# Swaps in a minibinder against a Pseudogymnoascus CENP-V/GFA domain-containing protein

Target sequence: MADSHDIKFPSPGNVVLRGGCRCGNITYTSTSLPTSMSHCHCLACRQASGSPFQTFASFPIDSLTWTTHTSRGLSIGNTSDESGLSFYEANPWARRGFCGNCGSPVRLHSATSPREMCIVAGSIDEGSVKGELVKPTEHIFLEEQAGWFDLPEDGLGRFERFSEGESDRKIKAWMEEHGRGGGE

Starting binder, 87 residues: DEVEELLDLVEDPETTPEEVNAAFGVFSRRASRETGKPVPKELYEIQDAYLDNPTPENLAKLKAALRAYRREYRRLRRAYRRARRRR

Predicted starting complex, target first:
């Protein structure tokens, strides 16, 4: 009985999730499922998405590998290629990535959580997921919630700002370090 | 045709599993755009099986799945284009 002989190739790891922008010019894979999901109602998130809130999935940043499609083909190698993303820094401590071609919002990175990447949950290819995605557990920044959208009761946690006060303290500390020194 | 482009790449014996993986990612987003429907879950499963274990058998399964999807892709794209014209 003859066995199939496996052809061994270098592998990018065990991909468990994929996603990208609407047009496909920027895509990603992850070797990790997201660790948490949240609905953020802050004004910046509402304006960035054009929606009552933006839903984020948090990933370890090193689990993500980015691929950009150029006019000459795919950028392929053993390193990420993020050149298809455009960026906007609405806050000094946070940078939003979106596709420069189709405008799809894709990610948010906070200087106060440098090892994590927030992926816009709607960019995930749900058919690609190995296992089950965690579900959102919370609505945050409800103090800035849209007046034109009635939020249904869904049993999730509801918070005026971040669900953990440490996040606000980290932002304050970052702003103090990068702003004027404190006068006493 | 997005399916034909991916098949051409996959048919090349010099194409690495990493190259197939990158091309599949782009293909899945673009095919969804062209048809208005997500790519079938089983196609992701077959692609991931090839990436995890790139044997000739798994590559053949991927090729067969792509050829089977090609018929559905063309039907869906035609229906989607008709729906958009009515606007």
């Amino acid at each position: 009985m003859a066995d199939s002989h496996d052809i061994k190739f270098p592998s990018p790891g065990n991909v468990v999730l994929r996603g990208g922008c609407r047009c496909g010019n920027i895509t990603y894979t992850s070797t990790s499922l997201p660790t948490s999901m949240s609905h953020c109602h802050c004004l910046a998130c509402r304006q960035a998405s054009g929606s009552p809130f933006q839903t984020f999935a948090s990933f370890p940043i090193d689990s993500l590998t980015w691929t950009t499609h150029t006019s000459r083909g795919l950028s392929i190698g053993n390193t990420s290629d993020e050149s298809g993303l455009s960026f906007y820094e609405a806050n000094p401590w946070a940078r939003r990535g979106f596709c420069g071609n189709c405008g799809s919002p894709v990610r948010l990175h906070s200087a106060t959580s440098p090892r994590e990447m927030c992926i816009v949950a709607g960019s995930i290819d749900e058919g690609s997921v190995k296992g089950e995605l965690v579900k959102p557990t919370e609505h945050i920044f409800l103090e800035e919630q849209a007046g034109w959208f009635d939020l249904p009761e869904d049993g999730l946690g509801r918070f005026e700002r971040f669900s953990e006060g440490e996040s606000d303290r980290k932002i304050k500390a970052w702003m103090e370090e990068h702003g004027r020194g404190g006068g006493e | 045709d997005e399916v034909e482009e991916l098949l051409d790449l996959v048919e090349d014996p010099e194409t690495t599993p990493e190259e197939v993986n990158a091309a599949f990612g782009v293909f899945s987003r673009r095919a969804s755009r062209e048809t208005g429907k997500p790519v079938p879950k089983e196609l992701y499963e077959i692609q991931d099986a090839y990436l995890d274990n790139p044997t000739p058998e798994n590559l053949a399964k991927l090729k067969a799945a792509l050829r089977a999807y090609r018929r559905e892709y063309r039907r869906l794209r035609r229906a989607y284009r008709r729906a958009r014209r009515r606007r």

The starting binder met the CENP-V/GFA domain-containing protein through two helices. Helix 2 lay along target residues G20 to N25 and the loop around H69 and L74, while helix 3 reached P12, V15 and the stretch from D125 to K130. Both helices contacted target R18, which sat in a strand. All structures and binding effects described here were computed, not measured.

## R30Y and D52F

Binder R30, in helix 2, hydrogen-bonded to target N25, H69 and the C23 backbone, and D52, in helix 3, formed a salt bridge with target K130. Making both aromatic was predicted to destabilize the complex. The variant could not be placed reliably on the target; losing those polar links was a plausible cause, but neither swap was isolated.

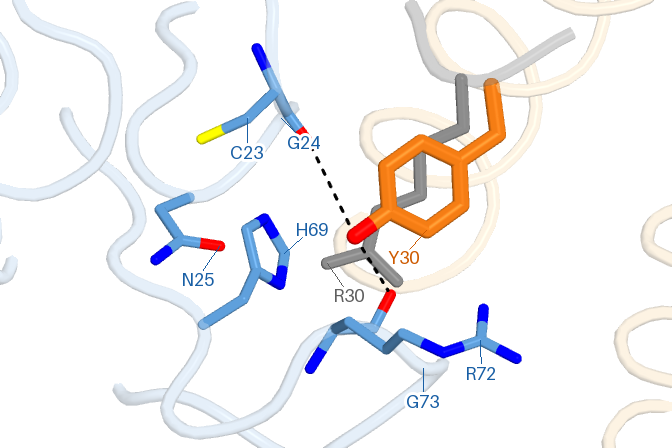
R30Y near target C23, N25 and H69, with the old side chain gray, the new one orange and target residues blue. The close-ups each come from a single predicted structure, whose polar contacts are dashed; the text goes by what most predictions agree on, which may be fewer bonds.

## R33F and Y44R

Binder R33, in helix 2, rested against target R22, while Y44, in helix 3, covered target R18, D125, G127 and S128. By the model, this variant was less likely to bind than the start. Its placement was uncertain, though an arginine beside target R18 may have been repelled.

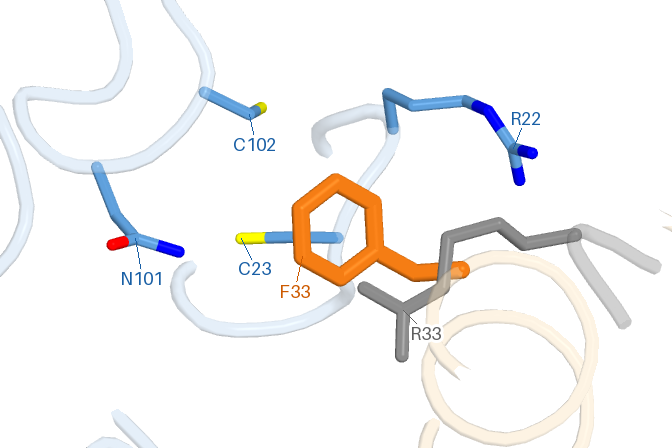
R33F near target R22 and C23.

## Q47Y and Y80S

Binder Q47, in helix 3, grazed target R18, and Y80, in helix 4, grazed target R22. Together the swaps were predicted to be harmful, so the starting design remained the current lead. No dependable structure emerged to explain why.

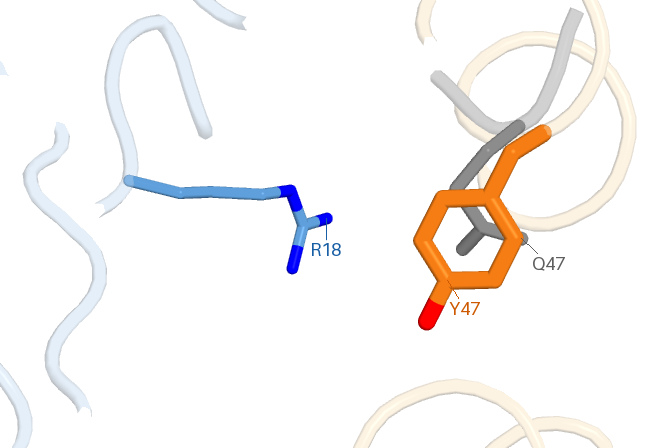
Q47Y beside target R18.

## Q47M

Binder Q47, at the fringe of target R18, next became methionine. The swap was predicted to stabilize the complex, and this variant became the current lead. M47 still only brushed R18. Elsewhere, binder D52 gained a hydrogen bond to the target N14 backbone and binder R30 lost its bond to target H69, so the benefit may have been indirect.

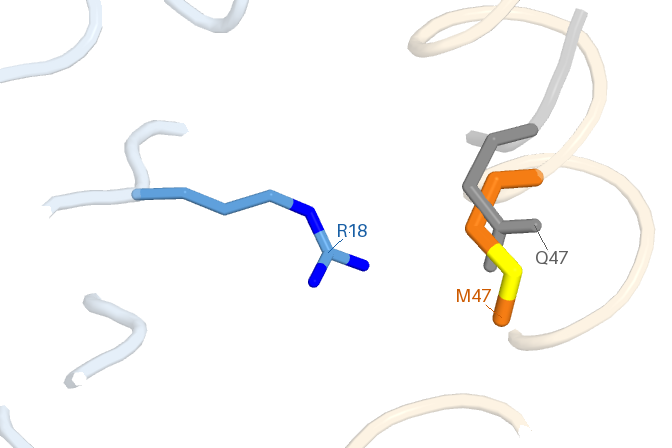
Q47M beside target R18.

## R30K

In the current lead, binder R30 hydrogen-bonded to target N25. Lysine there was predicted to be harmless but no improvement, and was not kept. K30 made only faint contact with target C23, while binder A22 gained contact with target L74. The N25 bond appeared dispensable.

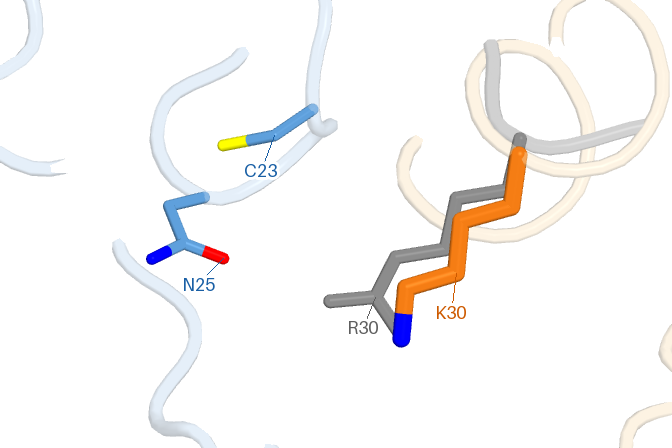
R30K near target C23 and N25.

## R33Q

Binder R33, lying against target R22, was shortened to a neutral glutamine. The model rated this variant less likely to bind than the current lead. Q33 kept the contact and added a hydrogen bond to the R22 backbone, so the contacts did not explain the decline.

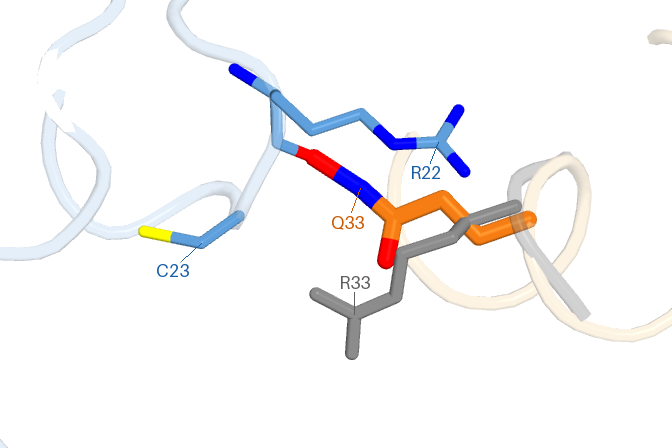
R33Q near target R22 and C23.

## F24N

Binder F24, in helix 2, only skimmed target R18. Asparagine in its place was predicted to destabilize the complex severely. N24 made fuller contact with R18 and binder N21 gained a backbone hydrogen bond to it, but binder Y44 lost R18 and binder D52 lost its bond to target N14. The phenyl ring may have supported the binder's own helix packing.

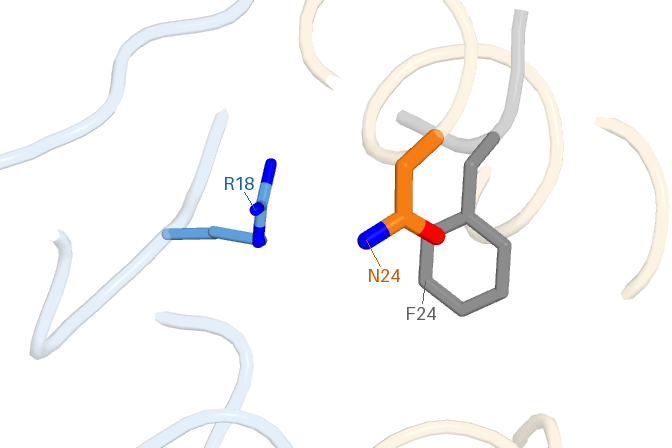
F24N beside target R18.

## D48W

Binder D48, in helix 3, formed a salt bridge with target R18 and leaned on target K130. With tryptophan there, the variant was far less likely to bind, by the model. W48 still met K130, but the salt bridge disappeared, as did binder D52's bond to target N14. A new backbone bond from binder N21 to R18 did not compensate. An acid probably suited this spot between two basic side chains.

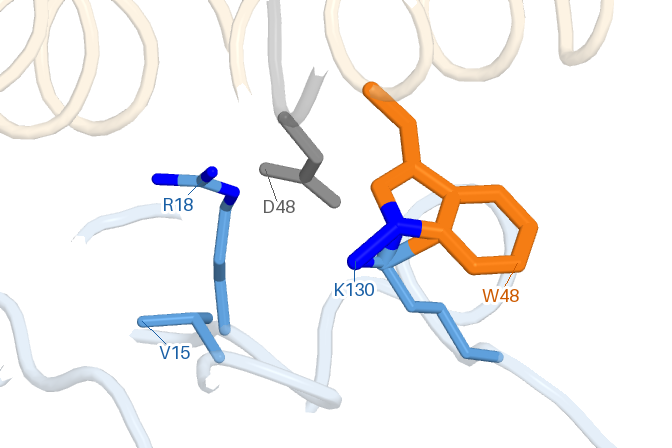
D48W among target V15, R18 and K130.

## E19F

Binder E19, in helix 2, made glancing contact with target L74. Phenylalanine left predicted stability about unchanged, and the current lead stood. F19 hardly reached L74 either, suggesting that the ring found little hydrophobic surface to bury.

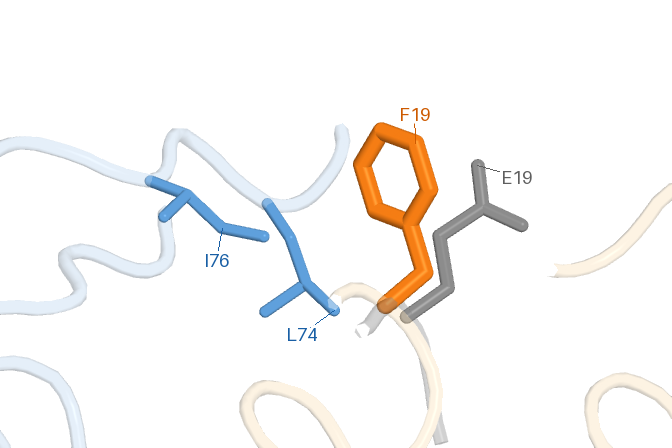
E19F near target L74 and I76.

## N21A

Binder N21, in helix 2, hydrogen-bonded to target R18. Trimming it to alanine was predicted to be very harmful. The model found no reliable arrangement for the complex, consistent with the amide helping to anchor helix 2 at R18.

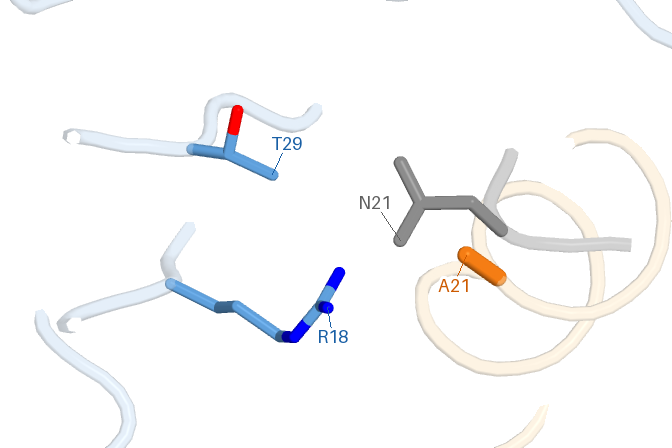
N21A near target R18 and T29.

## R29K and R30K

Binder R29, in helix 2, formed a salt bridge with target D125 and hydrogen-bonded to the backbones of target G20, C21 and S123; its neighbor R30 bonded to target N25. Changing both to lysine was predicted to be helpful, and the pair entered the current lead.

K29 kept the D125 bridge and G20 bond and lay against C21, without the C21 and S123 bonds. K30 just brushed target C23, and binder D48 lost contact with target K130. Since R30K alone had been neutral, the gain probably came from R29K or the combination, perhaps because lysine's smaller tip fitted better.

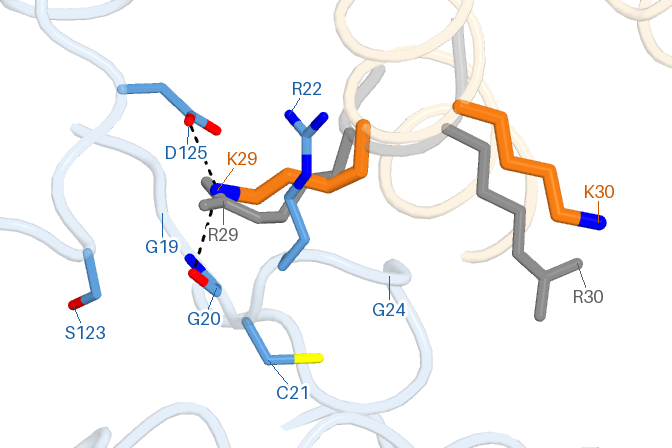
R29K and R30K near target G20, C21, S123 and D125.

## V10L and Y73W

Neither binder V10, in helix 1, nor Y73, in helix 4, had a consistent target contact. Enlarging both made the variant more likely to bind, by the model, and it became the current lead. The new side chains also stayed off the target, but binder E5 gained a hydrogen bond to the target L74 backbone, and binder L9 and E18 met target S75 and F9, respectively. Binder D48 and D52 lost contacts with target V15 and G13. One or both swaps may have adjusted internal packing, bringing helix 1 onto the target.

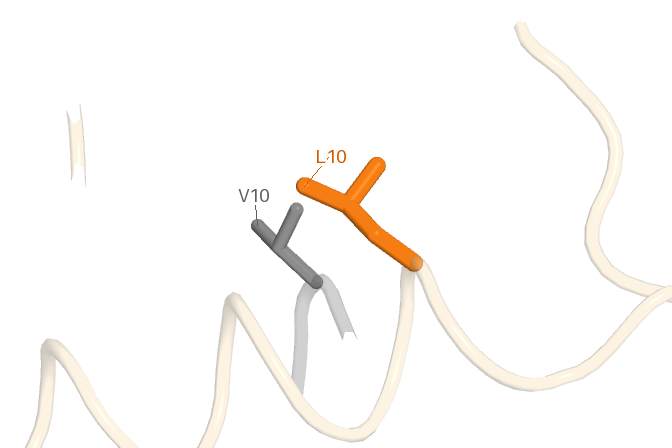
V10L, with no target residue close enough to draw.

## V20K

Binder V20, in helix 2, had no lasting contact with the target. Lysine there was predicted to destabilize the complex strongly. K20 made none either, and although binder N21 and K29 gained hydrogen bonds, E5 and L9 lost their hold on target L74 and S75. The charge may have disturbed the packing that positioned helix 1.

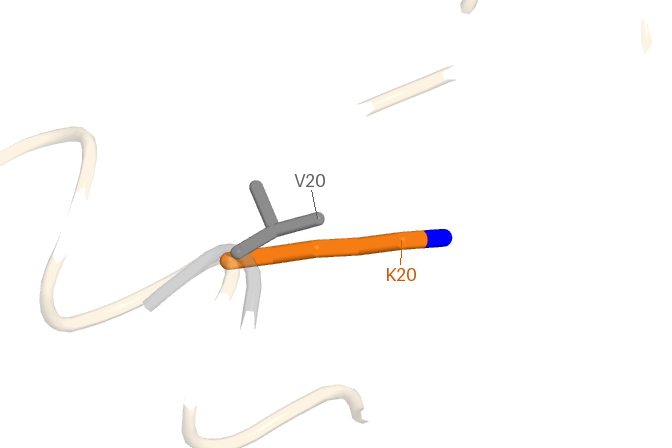
V20K, with no target residue in drawing range.

## E5G and V26N

Binder E5, in helix 1, lay against target G73 and L74 and bonded to the L74 backbone; V26, in helix 2, sat among target G24, H69 and L74. The model judged the double swap harmful. G5 lost those contacts, while N26 kept H69 and bonded to the G24 backbone. Binder L9, A22 and A23 also lost contacts with target S75, N78 and L74. Either swap could have loosened the fit along this loop.

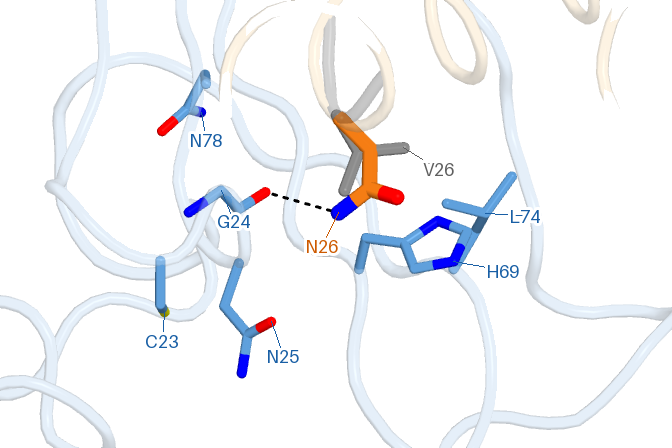
V26N among target G24, H69 and L74.

## L51E

Binder L51, in helix 3, rested on target P12. Glutamate there made binding much less likely, by the model, and was not kept. E51 traded P12 for a salt bridge with target R18. Binder A22 and D52 gained contacts with target T67 and N14, but helix 1 lost target L74 and S75. Nonpolar contact with the proline probably mattered more than another charge pair.

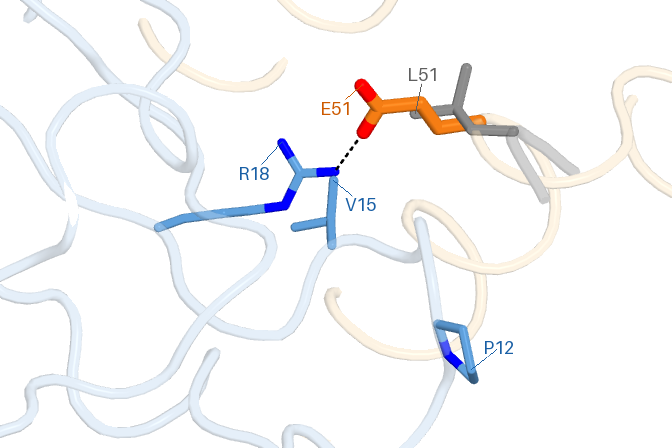
L51E near target P12, V15 and R18.

## The final design

The best design carried V10L, R29K, R30K, Q47M and Y73W. By the model, it was far more likely to bind than the start, and its interface was confidently predicted.

Final sequence: DEVEELLDLLEDPETTPEEVNAAFGVFSKKASRETGKPVPKELYEIMDAYLDNPTPENLAKLKAALRAYRREWRRLRRAYRRARRRR

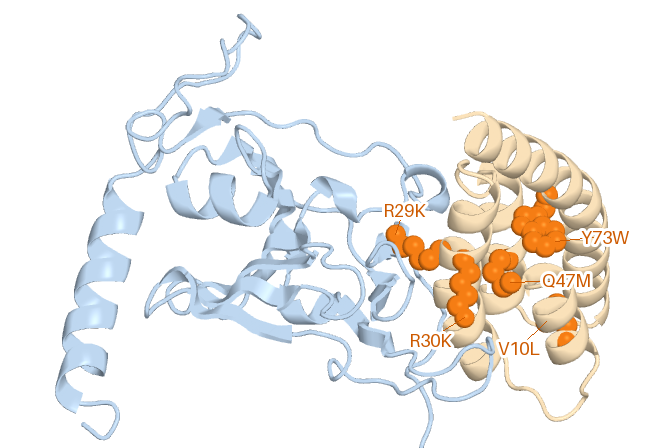
The final complex, with the target pale blue, the binder pale orange and side chains that differ from the start as orange spheres.

## What this target wants from a binder

The predictions favored surrounding target R18 with an amide at binder position 21, an acid at 48 and, less certainly, tyrosine at 44. They also favored a nonpolar residue at 51 against target P12, lysine at 29 (tested only alongside K30) facing target D125, arginine over glutamine at 33, and methionine at 47. Binder D52 paired with target K130, and binder E5, L9 and V26 held the target's H69 to S75 loop, though none was tested alone. Binder positions 19 and 30 tolerated phenylalanine and lysine, respectively.

The predictions disfavored removing the polar partners of target R18, and placing polar or charged residues at binder positions 20, 24 and 51, even when that created new hydrogen bonds or a salt bridge.